Researcher: The target is an Arf-GAP domain-containing protein from an animal, possibly just one domain of it, and the starting design is a 63-residue minibinder.

Target: MATARKKQDEKNLKILRDLASQQHNKKCFDCGQRGPTYVNMTIGSFVCTSCSGILRGLNPPQRVKSISMTSFTPQEIEYLQGAGNEVCKKTWLGLWNSANNPEPESRDEQKVKDFMIQKYERRRWYIPPQQASVVASTAEAKPLKQLLGQDAPTLVVNTN

Starting design: PRFRNFREIRRWIRRKYREAMRYRERGDYERAEEIMDEIMREWRRNYGSLSGLDRLLREIERE

The predicted pose of the binder on its target:
């Protein structure tokens, strides 16, 4: 008899493949390569196999899971349904301008890693989720420094 | 070198990936993930990066 867990795992896999096929999710969040095969559970992004390996080597490491080979809890599925590459772009790349800091080519792993260090370890372009929602929904231009100074956490990104 | 051409590594990866799927089917996700790590390690060793591996794995999943 197929177990209830087996049926749930197949349902979850279908959900994740549908999510991965969505317009914003079908390219790796970190290098733009098509057809992501992993999820970054730390931030809720969809990434390729190559970037999943690089993400594990960051300091601190980011938690990645294979879409097809790993099991997911209902809470993890719900989290990913509310996340995705578009949300991650508005937060982790919220201050990013491609003209000033072009994304590296996907086949140059060291440059992809260097970009990830800027993005994730130094939080160079980061806007916290509450402020990212406000910025996206308001027409008023406010200096981001002013917004971050009011609601921004202290510089505790290096808790490790 | 462990693999001399694309046909050899593709055949090996197909076998290992199907093995990983069998472990996943039995709920042994740790073993399945260990096999995926081995696949990535050997592909990177053979080609210098993981570029192209995702495409191959997708083809294997389709059967």
């Amino acid at each position: 008899m197929a177990t209830a867990r087996k049926k749930q795992d197949e349902k979850n896999l279908k959900i994740l493949r549908d999510l991965a096929s969505q317009q914003h999710n079908k390219k790796c969040f970190d290098c733009g390569q098509r057809g992501p095969t992993y999820v970054n559970m730390t931030i809720g992004s969809f990434v390729c196999t190559s970037c999943s390996g690089i993400l594990r080597g960051l300091n601190p490491p980011q938690r990645v899971k294979s879409i097809s080979m790993t099991s997911f809890t209902p809470q993890e599925i719900e989290y990913l349904q509310g996340a995705g590459n578009e949300v991650c772009k508005k937060t982790w790349l919220g201050l990013w301008n491609s003209a000033n800091n072009p994304e590296p080519e996907s086949r140059d792993e060291q440059k992809v890693k260097d970009f990830m260090i800027q993005k994730y370890e130094r939080r160079r372009w980061y806007i916290p989720p509450q402020q990212a929602s406000v910025v996206a929904s308001t027409a008023e231009a406010k200096p981001l420094k002013q917004l971050l100074g009011q609601d921004a956490p202290t510089l505790v990104v290096n808790t490790n | 070198p462990r693999f001399r051409n694309f046909r050899e590594i593709r055949r090996w990866i197909r076998r290992k990936y199907r093995e990983a799927m069998r472990y996943r089917e039995r709920g042994d996700y740790e073993r399945a993930e260990e096999i995926m790590d081995e696949i990535m390690r050997e592909w990177r060793r053979n080609y210098g990066s993981l570029s192209g591996l995702d495409r191959l794995l997708r083809e294997i999943e389709r059967e």

What is the site like?

Modeller: It spans target helices (R5, D9, T49, S50, R56, E109), strands (T37, Y38, S66) and loops (Q33 to P36, S68 to S71). The binder's Y17, A20, M21, R24 and M36 gather around target M69, while its D54 hydrogen-bonds to target T49. Every structure and binding outcome here is computed, not measured. The best design so far is the reference, and each candidate is built on it.

Researcher: What does Y17->N + L50->V do?

Modeller: It underperforms in silico. In the reference, the binder's Y17 lies against target M69 and its loop residue L50 against target S50. Both replacements are smaller and may lose that packing, but the candidate has no reliable pose to confirm it.

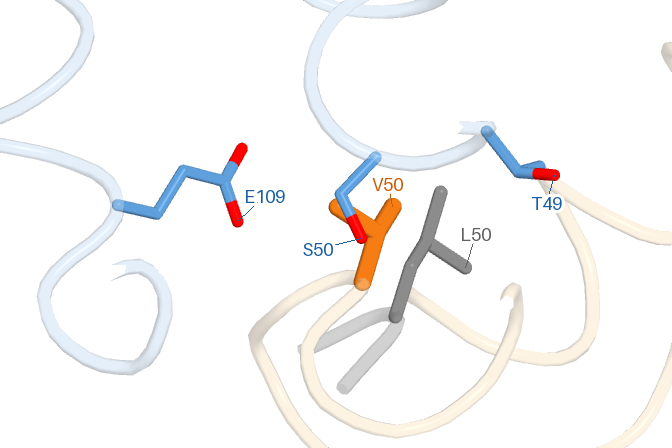
L50->V near target T49, S50 and E109, with the old side chain gray, the new one orange and target residues blue. Dashes in these pictures mark polar contacts in a single prediction; the text counts only contacts that most of the models share.

Researcher: And A32->N + D54->E?

Modeller: Predicted affinity falls, and the placement becomes uncertain. Binder A32, in helix 2, only grazes target M69, while D54, in helix 3, hydrogen-bonds to target T49, including its backbone. Both side chains grow, so either could be a poor fit.

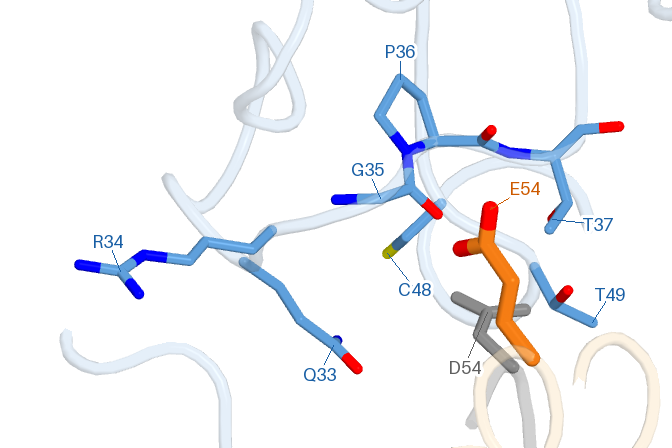
D54->E laid onto the reference pose, near target Q33, T37, C48 and T49.

Researcher: What about G52->T?

Modeller: This is predicted to weaken binding, and no convincing pose emerges. Binder G52 has no lasting target contact, so contacts don't explain it. Its loop may need a backbone shape that glycine adopts more easily than branched threonine.

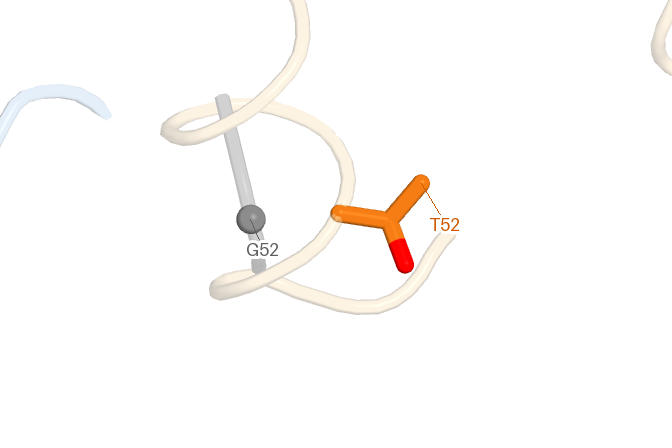
G52->T, with no target residue close enough to draw.

Researcher: How does R24->Q + R58->Q fare?

Modeller: Predicted affinity is about unchanged, so the reference stays. In binder helix 1, Q24 still rests on target M69 but loses arginine's hydrogen bond to the target's S68 backbone. Binder Q58, like R58, only skims the loop around target G35. Binder D54 gains a hydrogen bond to target Q33, which may compensate.

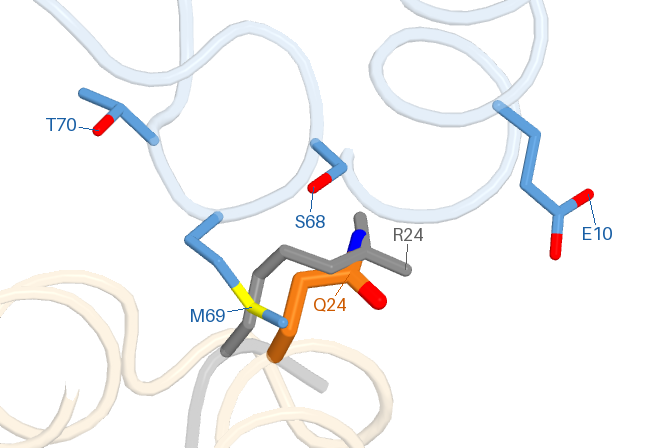
R24->Q near target E10, S68, M69 and T70.

Researcher: And A20->S + A32->S?

Modeller: The pair is predicted to bind worse, with no dependable pose. Binder A20 sits against target M69 and A32 brushes it. Hydroxyls may be poorly satisfied beside that nonpolar side chain, though the two edits can't be separated.

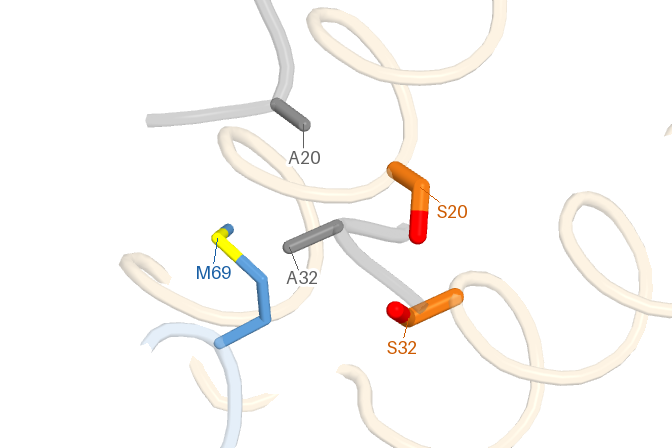
A20->S + A32->S around target M69.

Researcher: What happens with A20->V + R26->N?

Modeller: Predicted affinity drops and the pose is unresolved. Valine may crowd target M69 where the binder's alanine fits. Binder R26 has no steady target contact, but asparagine is a poorer helix former and could also contribute.

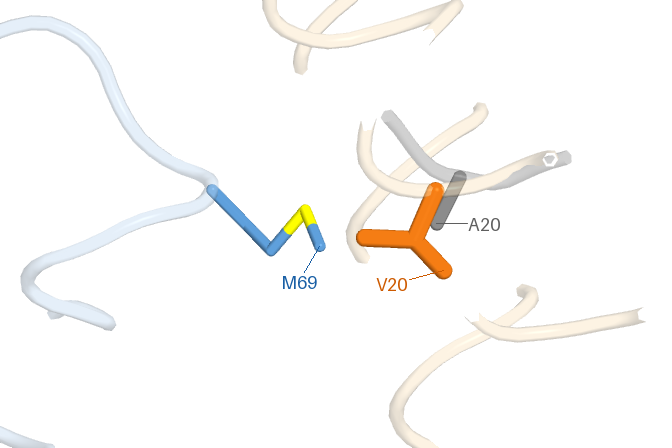
A20->V laid onto the reference pose, beside target M69.

Researcher: How about G27->W + M36->Y?

Modeller: It underperforms in silico, without a trustworthy placement. The binder's loop residue G27 just reaches target R5, and its M36, in helix 2, leans on target M69. Large rings may be hard to accommodate in either spot.

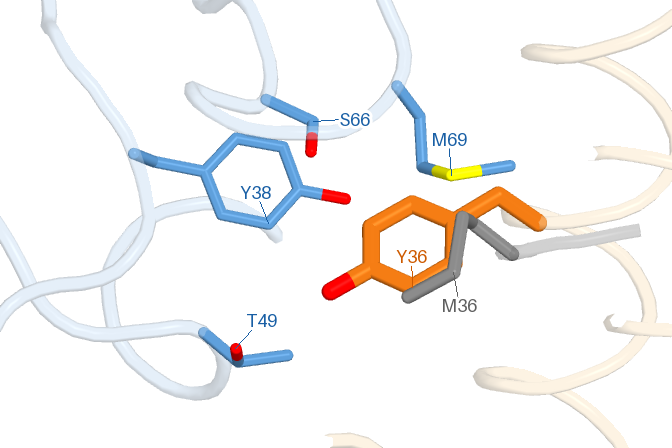
M36->Y near target Y38, T49, S66 and M69.

Researcher: And R24->E + L53->K?

Modeller: These edits are predicted to weaken binding, and the pose is uncertain. Glutamate cannot donate the hydrogen bond that binder R24 gives the target's S68 backbone, and it puts negative charge near target D9 and E10. Binder L53 hardly meets target T49, but lysine there could disturb the binder's own packing.

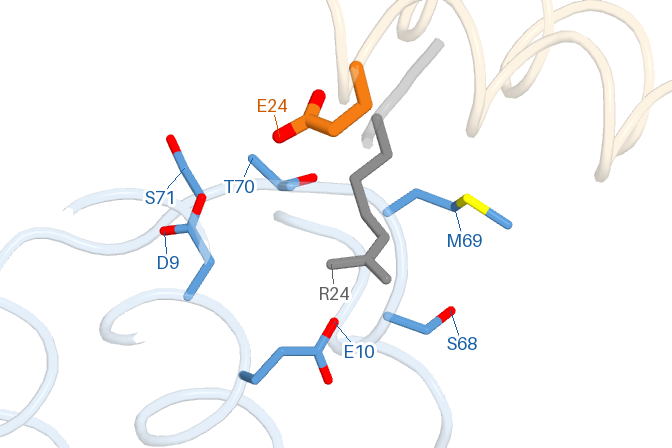
R24->E laid onto the reference pose, near target D9, E10, S68 and M69.

Researcher: What does D54->E do alone?

Modeller: Predicted affinity falls, with no settled pose. The charge is the same, so length is the likely cause: an extra methylene could carry the binder's carboxylate past its hydrogen-bonding position on target T49.

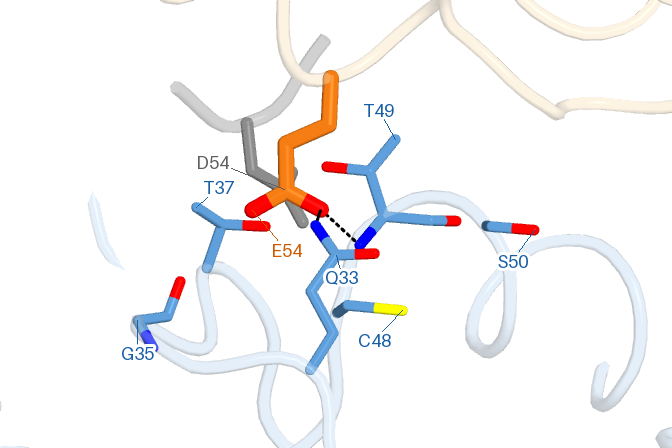
D54->E near target T37, C48, T49 and S50.

Researcher: And R24->H?

Modeller: It performs about the same in silico and isn't kept. Binder H24 stays on target M69, adds packing on T70, and bonds to the backbone of T70 instead of S68. That looks like an even trade along one target loop.

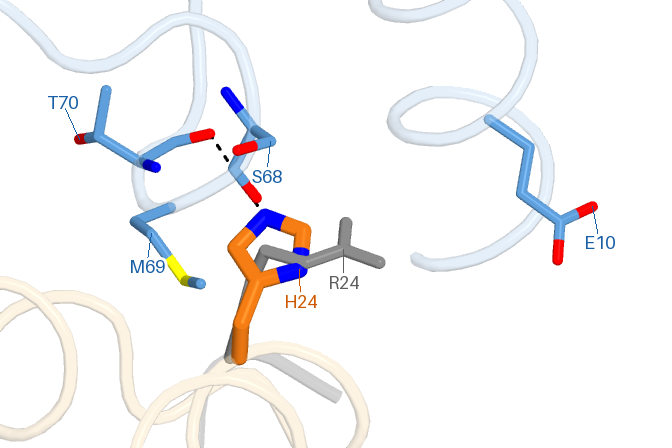
R24->H near target E10, S68, M69 and T70.

Researcher: What about E33->L + D37->F?

Modeller: It outperforms in silico and becomes the reference. In binder helix 2, D37's salt bridge with target R56 gives way to F37 packing on R56 and V64. An aromatic ring can lie along arginine, which may be worth more than an exposed ion pair. Binder position 33 only skims target V64 to S66 either way, though neither edit is isolated.

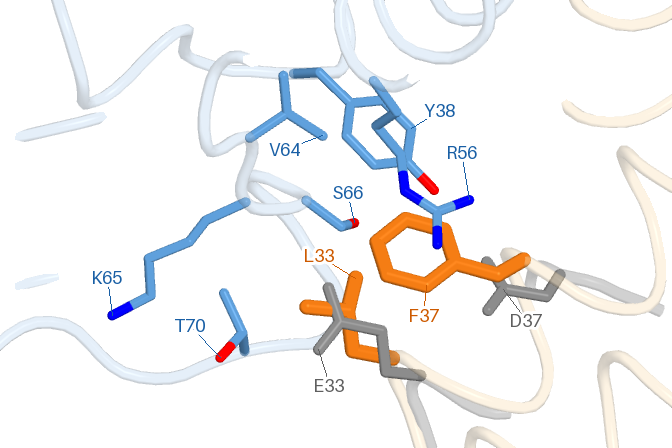
E33->L + D37->F near target Y38, R56, V64 and S66.

Researcher: How does A20->G + R24->K fare?

Modeller: It is predicted to bind worse, and its placement is unclear. Binder A20 now only grazes target M69, while R24 lies on target S68 and M69 and bonds to the S68 backbone. Lysine keeps the charge but may not reproduce that fit; glycine could also loosen the helix.

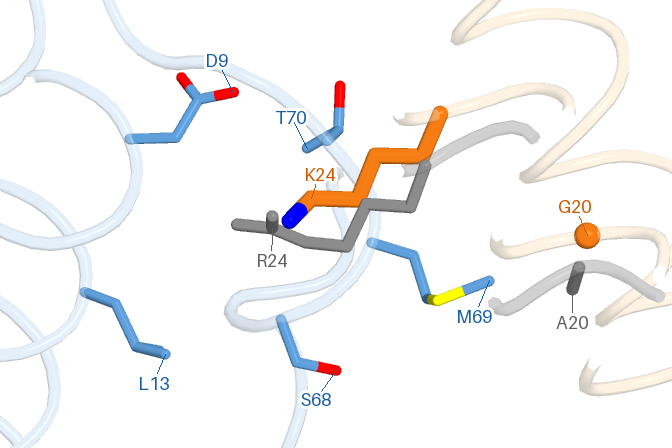
A20->G + R24->K near target D9, L13, S68 and M69.

Researcher: And F37->Y + R44->Q?

Modeller: Predicted affinity falls sharply, leaving no credible pose. Tyrosine adds a hydroxyl to the binder ring resting on target R56 and V64, and glutamine removes the charge behind binder R44's salt bridge with target E109. Either could be costly.

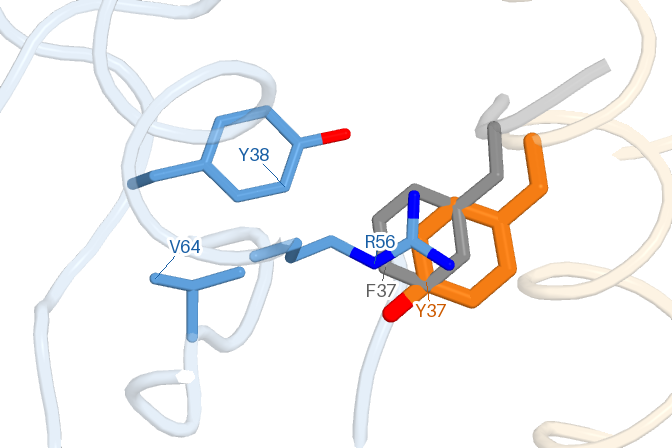
F37->Y near target Y38, R56 and V64.

Researcher: What does A20->G + L33->E do?

Modeller: It is predicted to strengthen binding, and both edits carry forward. Binder G20 and the restored E33 only brush target M69 and V64, respectively, so their own contacts explain little. Elsewhere, binder A32 settles on target M69, S51 meets target R107 and D54 gains a hydrogen bond to target S50, while F37 leaves target V64. The binder may be reseating slightly. Evidently G20 is tolerated, and L33 is dispensable here.

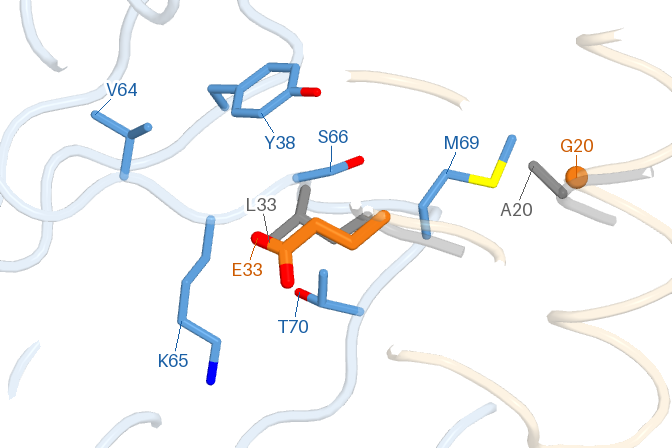
A20->G + L33->E near target Y38, V64, S66 and M69.

Researcher: And D54->E + L57->Y?

Modeller: The candidate is predicted to bind far worse and has no reliable pose. Binder D54 nestles among target Q33, C48 and T49, bonding to the T49 and S50 backbone, and binder L57 also rests on T49. Glutamate already fares poorly alone, so tyrosine's share is unknown.

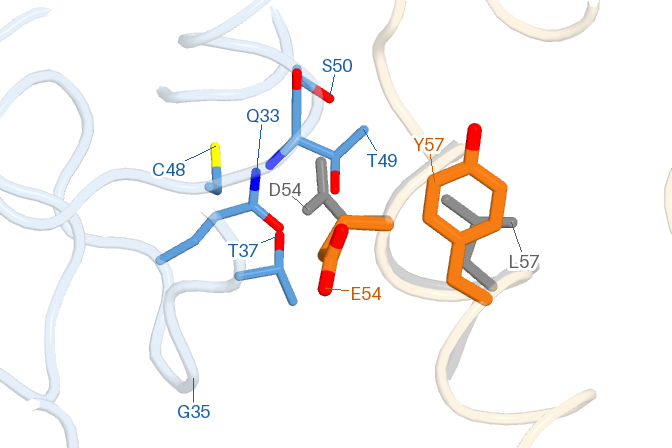
D54->E + L57->Y laid onto the reference pose, near target T37, C48, T49 and S50.

Researcher: What about M36->E?

Modeller: Predicted affinity rises greatly, making this the reference. Binder E36 keeps methionine's contact with target M69, and adds packing on Y38 and hydrogen bonds to Y38 and S66. Glutamate seems to suit both surfaces, with a carbon stem for packing and a carboxylate for the target's hydroxyls. Other binder contacts shift too: R24's packing moves from target M69 to L13, Y29 bonds to target R5, and S49 leaves target E109. Binder L50 trades a backbone hydrogen bond to target S50 for packing on T49.

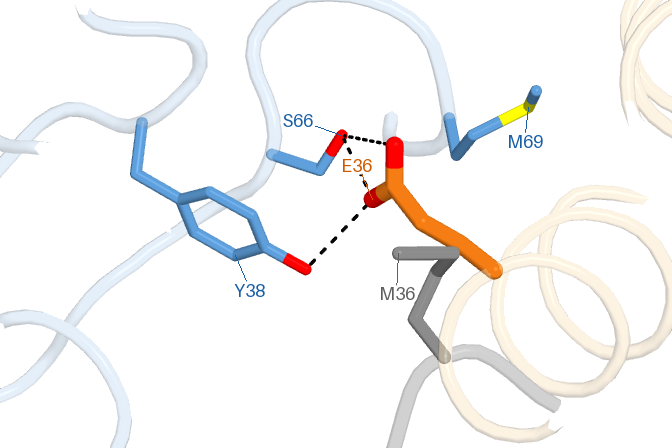
M36->E near target Y38, S66 and M69.

Researcher: And D54->E on this reference?

Modeller: It underperforms badly in silico, with the pose unresolved. Binder D54 now hydrogen-bonds to target T37 and T49, backbone included, and fits against C48. Backbone partners cannot easily move aside, which may be why a longer acid doesn't substitute.

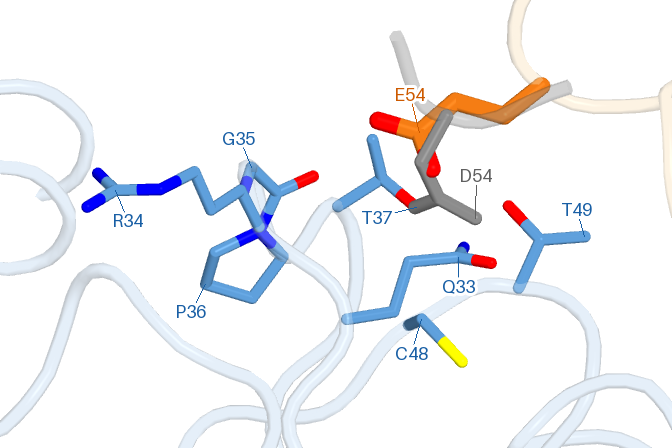
D54->E near target Q33, T37, C48 and T49.

Researcher: How does Y17->F + R55->E fare?

Modeller: It is predicted to bind better, and both edits are kept. Binder F17 gives up tyrosine's hydrogen bond to target S68 but packs on S68 and M69. In helix 3, R55 has no steady target contact, whereas E55 lies against target R34, plausibly helped by the opposite charge. Binder R58 also gains a hydrogen bond to the backbone of target R17. The credit can't be divided.

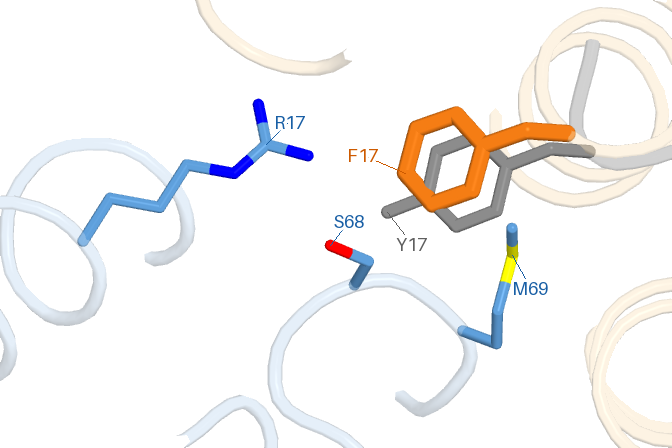
Y17->F near target R17, S68 and M69.

Researcher: And R24->Y?

Modeller: Predicted affinity falls steeply. Binder R24 bonds to the backbone of target D9 and S68 and rests on L13; Y24 lies on D9, S68 and M69 without those bonds. Binder F17, Y29 and R58 also lose contacts with target S68, T70 and R17, respectively. Glutamine and histidine are tolerated on the starting design, so the cause may be tyrosine's bulk, or arginine's larger role in this pose.

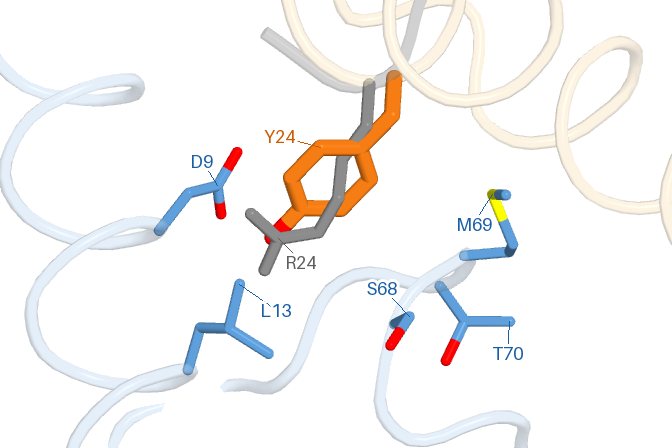
R24->Y near target D9, L13, S68 and M69.

Researcher: Which design is best overall?

Modeller: The one carrying Y17->F + A20->G + M36->E + D37->F + R55->E. It is predicted to bind far better than the start, and its modelled interface is confident.

Final design: PRFRNFREIRRWIRRKFREGMRYRERGDYERAEEIEFEIMREWRRNYGSLSGLDELLREIERE

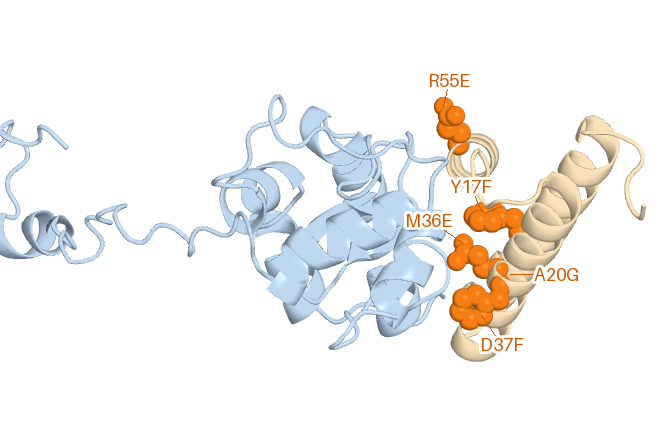
The final complex, with the target pale blue, the binder pale orange and side chains that differ from the start as orange spheres.

Researcher: What does this target want from a binder?

Modeller: The predictions favor nonpolar cover for target M69, from binder F17, M21 and A32, with a very small residue at position 20. Around that patch they favor well-placed polar groups: binder E36 for target Y38 and S66, Y29 for target R5 and D9, and R24 for the D9 and S68 backbone.

Further along, they favor a short aspartate at binder position 54 for target T37 and T49, with M40 and L50 packing on T49 and glycine at 52. Binder R44 and E61 pair with target E109 and R17, E55 lies on target R34, and R58 bonds to target S21. F37 arrives in a favorable pair but is not among the final design's main contacts.

The clearest binder edits to avoid are D54->E, G52->T and R24->Y, each predicted to weaken binding alone. Serine or valine at 20, glutamate or lysine at 24, tyrosine at 36 or 37, and glutamine at 44 are also suspect, though each is seen only alongside another edit.